Target, a TonB C-terminal domain-containing protein from Bacteroidota: MKTVITKTVIAVIFAAFSFTSAQADGLKDNNEKKLLTNSVKRQITYPESAKIENKTGIVLVDLFVTENGKLVINQINASDNVFKSHVEKKIEEMNKYNDYSGLIGQNLLYKFKFNLE

Starting nanobody, numbered sequentially along the chain: QVQLVESGGGSVQAGGSLRLSCAASGNISSIKAMGWFRQAPGKEREGVAALNTDGGSTYYADSVKGRFTVSLDNAKNTVYLQMNSLKPEDTALYYCAANRVFPPPYVLLPLVYDYWGQGTQVTVSA

Predicted starting complex, target first:
Amino acid sequence: MKTVITKTVIAVIFAAFSFTSAQADGLKDNNEKKLLTNSVKRQITYPESAKIENKTGIVLVDLFVTENGKLVINQINASDNVFKSHVEKKIEEMNKYNDYSGLIGQNLLYKFKFNLE
Amino acid sequence: QVQLVESGGGSVQAGGSLRLSCAASGNISSIKAMGWFRQAPGKEREGVAALNTDGGSTYYADSVKGRFTVSLDNAKNTVYLQMNSLKPEDTALYYCAANRVFPPPYVLLPLVYDYWGQGTQVTVSA
Repeated sequence: MKTVITKTVIAVIFAAFSFTSAQADGLKDNNEKKLLTNSVKRQITYPESAKIENKTGIVLVDLFVTENGKLVINQINASDNVFKSHVEKKIEEMNKYNDYSGLIGQNLLYKFKFNLE
Repeated sequence: QVQLVESGGGSVQAGGSLRLSCAASGNISSIKAMGWFRQAPGKEREGVAALNTDGGSTYYADSVKGRFTVSLDNAKNTVYLQMNSLKPEDTALYYCAANRVFPPPYVLLPLVYDYWGQGTQVTVSA
């Protein structure tokens, strides 16, 4: 019997622009997760149309890293479709320019809070 | 904004039962997930039970399956936790929490939830 055990998961959830990681597993996993998290922070920002309309909301997205080092959305939940579509589009754009092979087979959960200060 | 107020905590002997209540007020139409969490002294807060406010789907921590039941009264905007067959290990401060999205399988993670009550103490003596 062959069993492929995909190490599921980092339940690393952040509010807005914070990164928090438990170092339970080791420095290699932490470094690879940091690369993805930094990419997410740089590229998934407040959508301008929602900012102009004073819309706020949240998105939770579960990302899976394929064998090709690309991000696939396993699940996305958003309080408003404008934020859902924005996050989906940005993930697609991130795939054009980035390779996430350090995290192949992992799921990563991100929480985006779009608040106006 | 959403305010959550827990009640129903107390002391009980092992094997006993308690029912916790959590009344929600404010902008409750935006809430898609409600749940119960607990924190014992010296431990991290952990998910106990949660439900989807749209469809009523429920999720439970393995340690409470078969003993605890979460339910929602939409008319009163109140979520309940029926706790049966209580054990000393169930002793904790119990929190009600709510969120604007319902994200299985992550619904029992404290970081998912944006709104929190102040907590109600449950103490189970041997």

Every structure and every effect on binding here is a computed prediction, not a measurement.

## Variant 1: P104->D

In the nanobody's CDR3 loop, P104 makes a backbone hydrogen bond to target Q75. Would P104->D bind less well than the starting design, our baseline?

Result: Yes, predicted binding is weaker. The variant cannot be placed reliably on the target. Proline's ring may hold the loop in a useful shape.

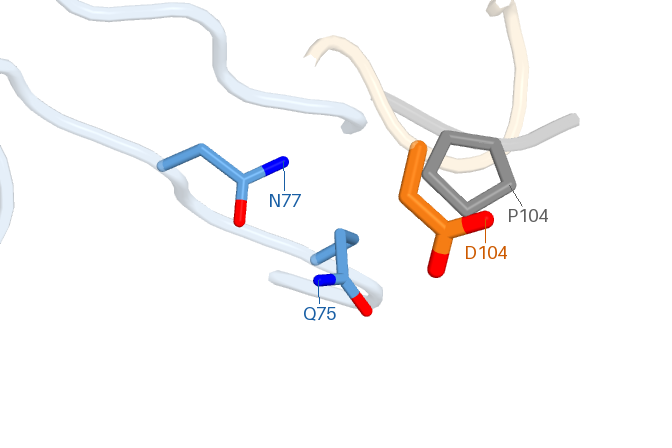
P104->D near target Q75 and N77, with the old side chain gray, the new one orange and target residues blue. Only one of the repeated predictions is pictured each time, with dashes for its possible hydrogen bonds; the description keeps to bonds found in a majority of the models.

## Variant 2: L111->W

Binder L111, also in CDR3, hydrogen-bonds through its backbone to target K111. Does L111->W cost us anything?

Result: No, it gains predicted binding and becomes the baseline. Tryptophan keeps the bond and lies against target L109, Y110 and K111. Its broad ring probably buries more surface.

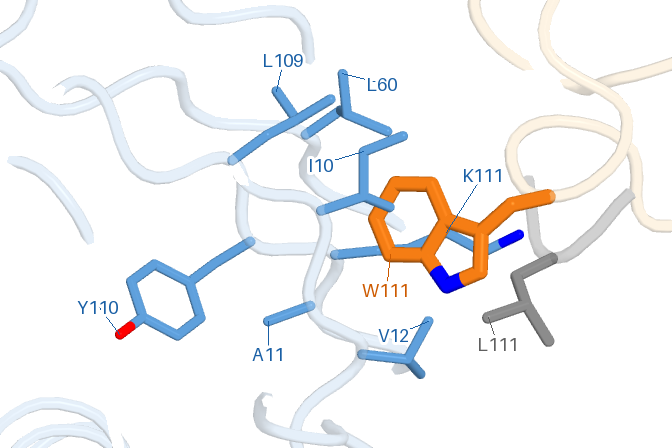
L111->W beside target L109, Y110 and K111.

## Variant 3: F102->Y + P104->K + Y106->F

In CDR3, F102 grazes target N77, P104 bonds to target Q75, and Y106 contacts target L109 and hydrogen-bonds to target D62. How does binding respond to these substitutions together?

Result: Predicted binding is greatly impaired, and no dependable pose emerges. Losing the proline or the Y106 hydroxyl could matter, but we cannot separate the causes.

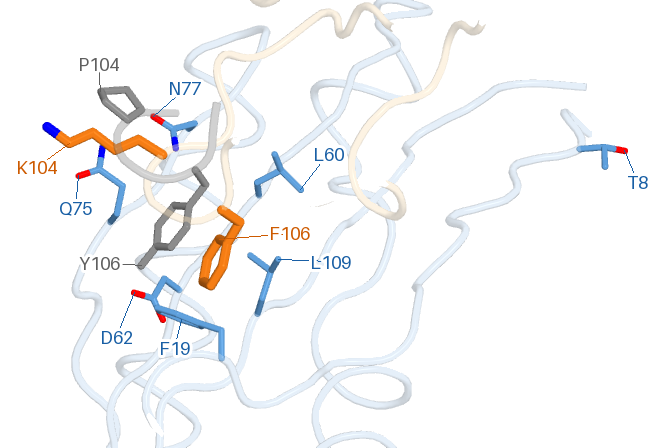
Y106->F and P104->K near target D62, Q75 and L109.

## Variant 4: P103->F

In the baseline, binder P103 rests on target L60. What's the verdict on P103->F?

Result: Favorable, with stronger predicted binding, so we carry it forward. Phenylalanine spreads across target L60, V61, D62, Q75 and N77, apparently covering strand surface that proline cannot reach.

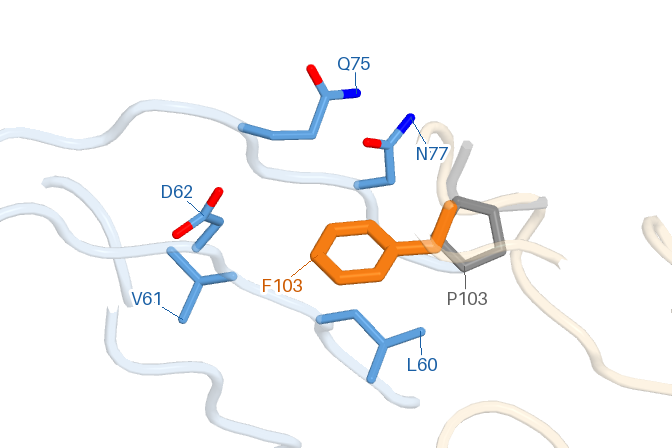
P103->F against target L60, V61, D62, Q75 and N77.

## Variant 5: R100->D

R100, in CDR3, leans on target I58. Would R100->D, a charge reversal, bind less well than the baseline?

Result: No, it is predicted to bind about as well, and is not adopted. Aspartate only brushes target I58, while binder F102 gains a backbone hydrogen bond to target N77. Charge seems to matter little here.

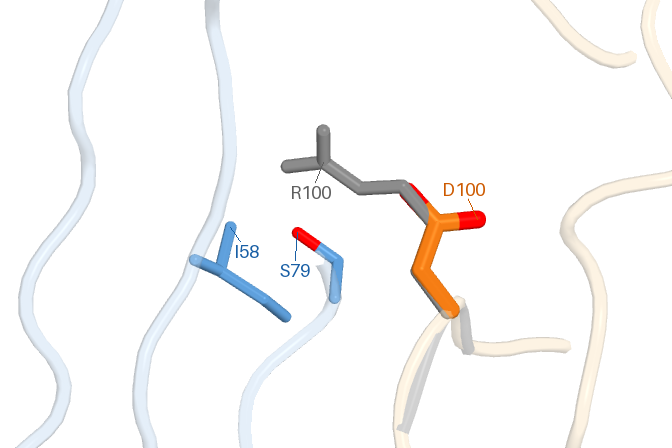
R100->D near target I58 and S79, with the old binder laid onto the new pose.

## Variant 6: F102->I + F103->M + D114->N

Binder F102 grazes target N77, F103 covers the patch around target L60, and D114, late in CDR3, forms salt bridges with target K111 and K113. Do these substitutions cost us anything?

Result: Yes, much predicted binding is lost. The pose shifts: I102 has no lasting contact, M103 keeps only target L60, and N114 moves to target Q75 and N77. Binder V112 also loses its backbone bond to target K111. Removing the ring at 103 and the charge at 114 may both contribute.

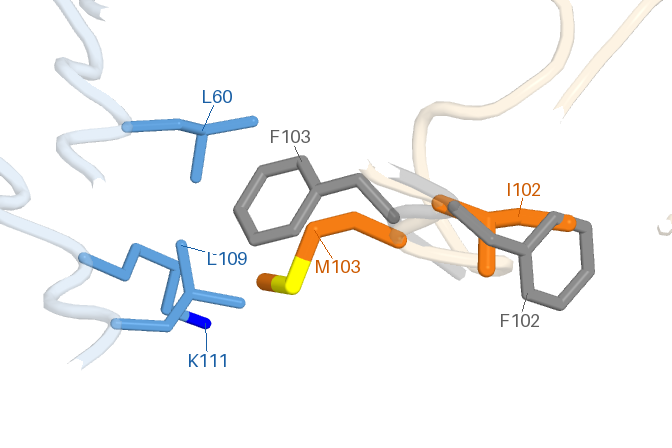
F103->M and F102->I near target L60, L109 and K111, with the old binder laid onto the new pose.

## Variant 7: N99->L

N99, early in CDR3, lightly touches target I58 and L60. How would you characterise the outcome of N99->L?

Result: Severely impaired binding is predicted. Leucine finds no stable contact. Binder residues 102, 103 and 105 gain contacts around target Q75 to N77, but the bond from V112 to target K111 and the salt bridge from D114 to target K113 disappear. In this sequence context, leucine may unsettle the loop.

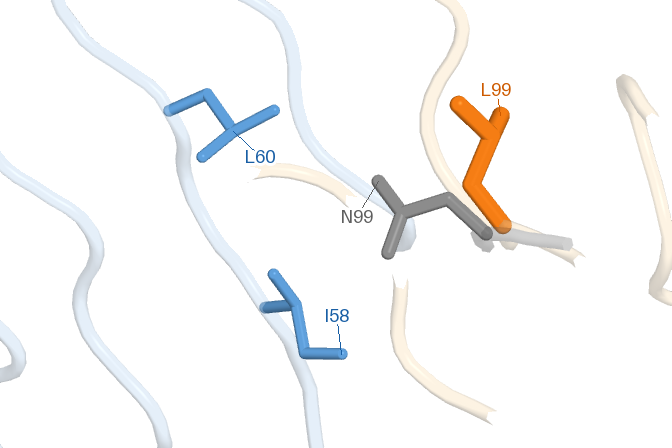
N99->L near target I58 and L60.

## Variant 8: V112->L

The backbone of binder V112 hydrogen-bonds to target K111. What's the verdict on V112->L?

Result: Indifferent, with no real predicted change, so valine stays. Leucine keeps the bond and reaches target L60, while binder W111 lets go of target L60 and Y110. With small gains at binder 102 and 103, the changes seem to cancel.

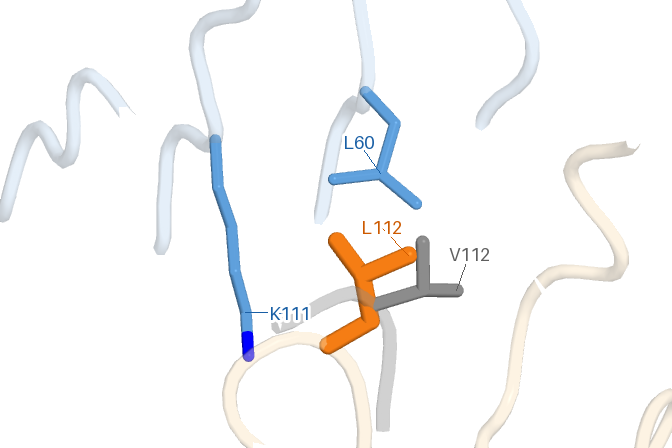
V112->L beside target L60 and K111.

## Variant 9: R100->T + V101->S + Y106->N

Binder R100 contacts target I58, V101 nestles among target I58, L60, N77, A78 and S79, and Y106 engages target D62 and L109. Would this variant bind less well than the baseline?

Result: Yes, far less well in the prediction, with no trustworthy pose. Small polar side chains at 101 and 106 plausibly give up nonpolar packing, though neither is tested alone.

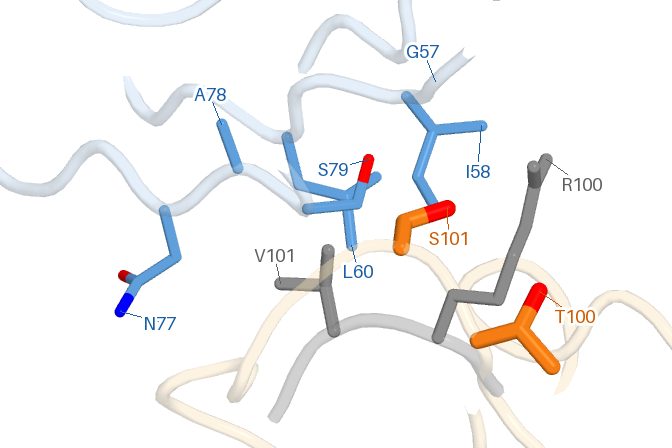
V101->S and R100->T near target I58, L60 and S79, with the variant laid onto the earlier pose.

## Variant 10: V101->I + F103->Y + Y106->G

Binder V101 and F103 both touch target L60 and N77, while Y106 bonds to target D62. Is there a price for changing them together?

Result: Yes, a large loss of predicted binding, and the placement is uncertain. Glycine removes the whole side chain at 106, but the extra carbon at 101 or hydroxyl at 103 could also be responsible.

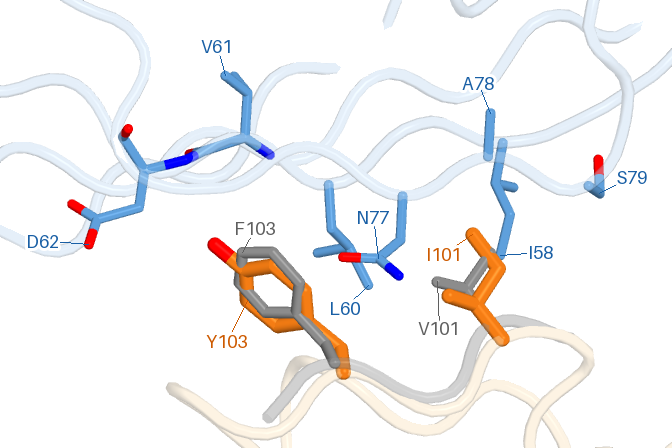
V101->I and F103->Y near target I58, L60, D62 and N77.

## Variant 11: F103->W

Binder F103 spans target L60, V61, D62, Q75 and N77. What happens to binding with F103->W?

Result: Predicted binding is essentially unchanged, and we keep phenylalanine. Tryptophan covers much the same patch, trading target N77 for L109. The surface appears to accommodate either ring.

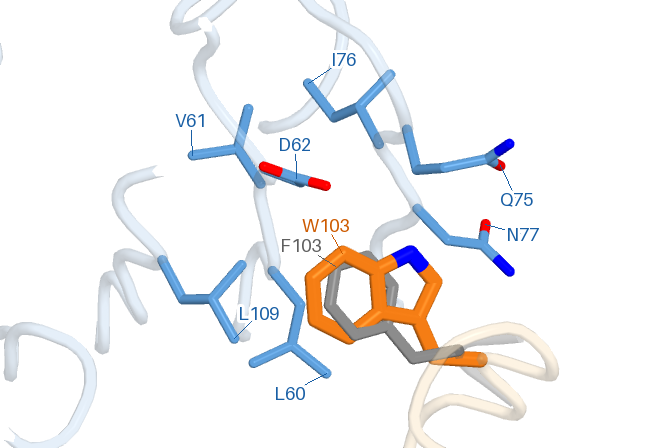
F103->W against target L60, D62, Q75 and L109.

## Variant 12: V101->F

Binder V101 sits between target I58 and L60 and the stretch from N77 to S79. What's the verdict on V101->F?

Result: Unfavorable, with much weaker predicted binding. No convincing complex is modelled. A ring is probably too bulky for the space valine occupies.

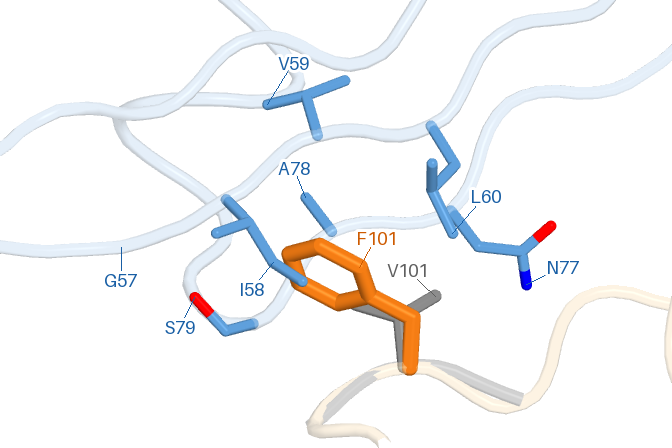
V101->F near target I58, L60, A78 and S79, with the variant laid onto the earlier pose.

## Variant 13: N99->L + R100->D + F102->W

Binder N99 skims target I58 and L60, R100 leans on target I58, and F102 grazes target N77. Would this combination bind less well than the baseline?

Result: No, it is predicted to bind better, and becomes the baseline. L99 and D100 both contact target I58, and the W102 backbone bonds to target N77. Binder F103 extends to target I76 and L109, and P104 bonds to target Q75, although W111 loses its contacts with target L60, Y110 and K111.

Alone, N99->L is strongly unfavorable and R100->D neutral, while F102->W is never tested separately. The substitutions may reshape the loop together, but none can claim the gain.

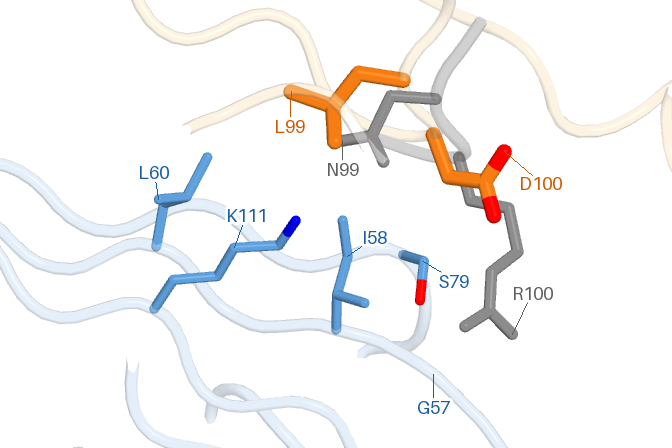
R100->D and N99->L near target I58, L60 and S79.

## Variant 14: F103->V

Binder F103 now reaches target L60, V61, D62, Q75, I76, N77 and L109. Does F103->V cost us anything?

Result: Yes, predicted binding falls sharply. Valine keeps only target L60 and N77, and binder D100 and V101 lose contacts too. The large ring probably helps seat its neighbors.

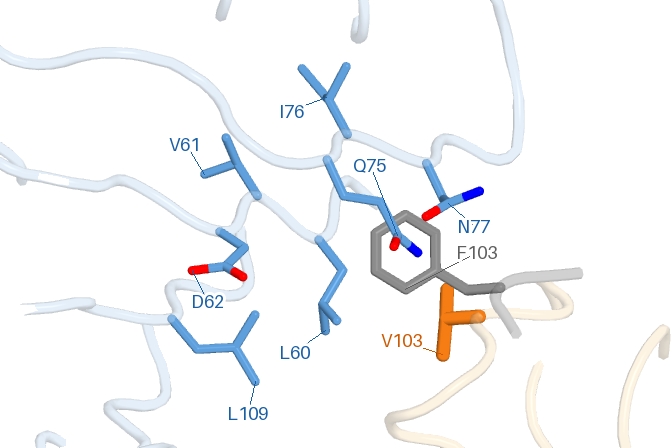
F103->V near target L60, D62, Q75 and N77.

## Variant 15: D100->G

Binder D100 rests against target I58. How does D100->G fare?

Result: Predicted binding is about the same, and aspartate stays. Glycine just brushes target I58 and S79, and binder V101 loses target S79. The side chain at 100 seems to contribute little.

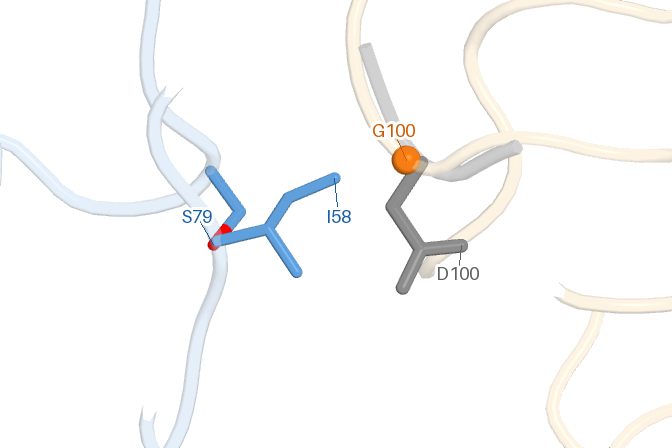
D100->G near target I58 and S79.

## What this target wants

The best design is variant 13, carrying N99->L + R100->D + F102->W + P103->F + L111->W: QVQLVESGGGSVQAGGSLRLSCAASGNISSIKAMGWFRQAPGKEREGVAALNTDGGSTYYADSVKGRFTVSLDNAKNTVYLQMNSLKPEDTALYYCAALDVWFPPYVLLPWVYDYWGQGTQVTVSA

Its modelled interface is confident, and its predicted binding is far better than the starting design's.

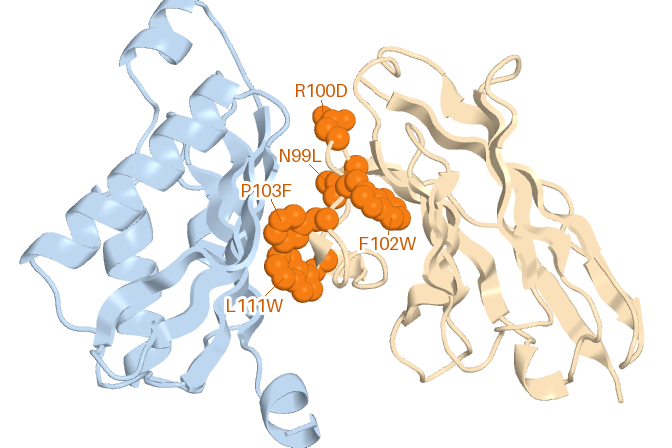
The final complex, with the target pale blue, the binder pale orange and side chains that differ from the start as orange spheres.

The predictions favor a CDR3 lying across the target's strands, with a large aromatic, F or W, at binder 103 over target L60 and its neighbors. They favor compact valine at 101 beside target I58, proline at 104 near target Q75, and tryptophan at 111, which finally rests on target I10, V12 and L109.

The best design also keeps Y106 bonded to target D62 and D114 paired with target K111 and K113. Changing either gives large predicted losses, though only combinations test this. Binder 100 tolerates R, D or G, and 112 accepts V or L, both bonding to target K111 through the backbone.

The predictions argue against a bulky ring at binder 101, a small side chain at 103, aspartate at 104, and leucine at 99 on its own, which is favored only alongside D100 and W102.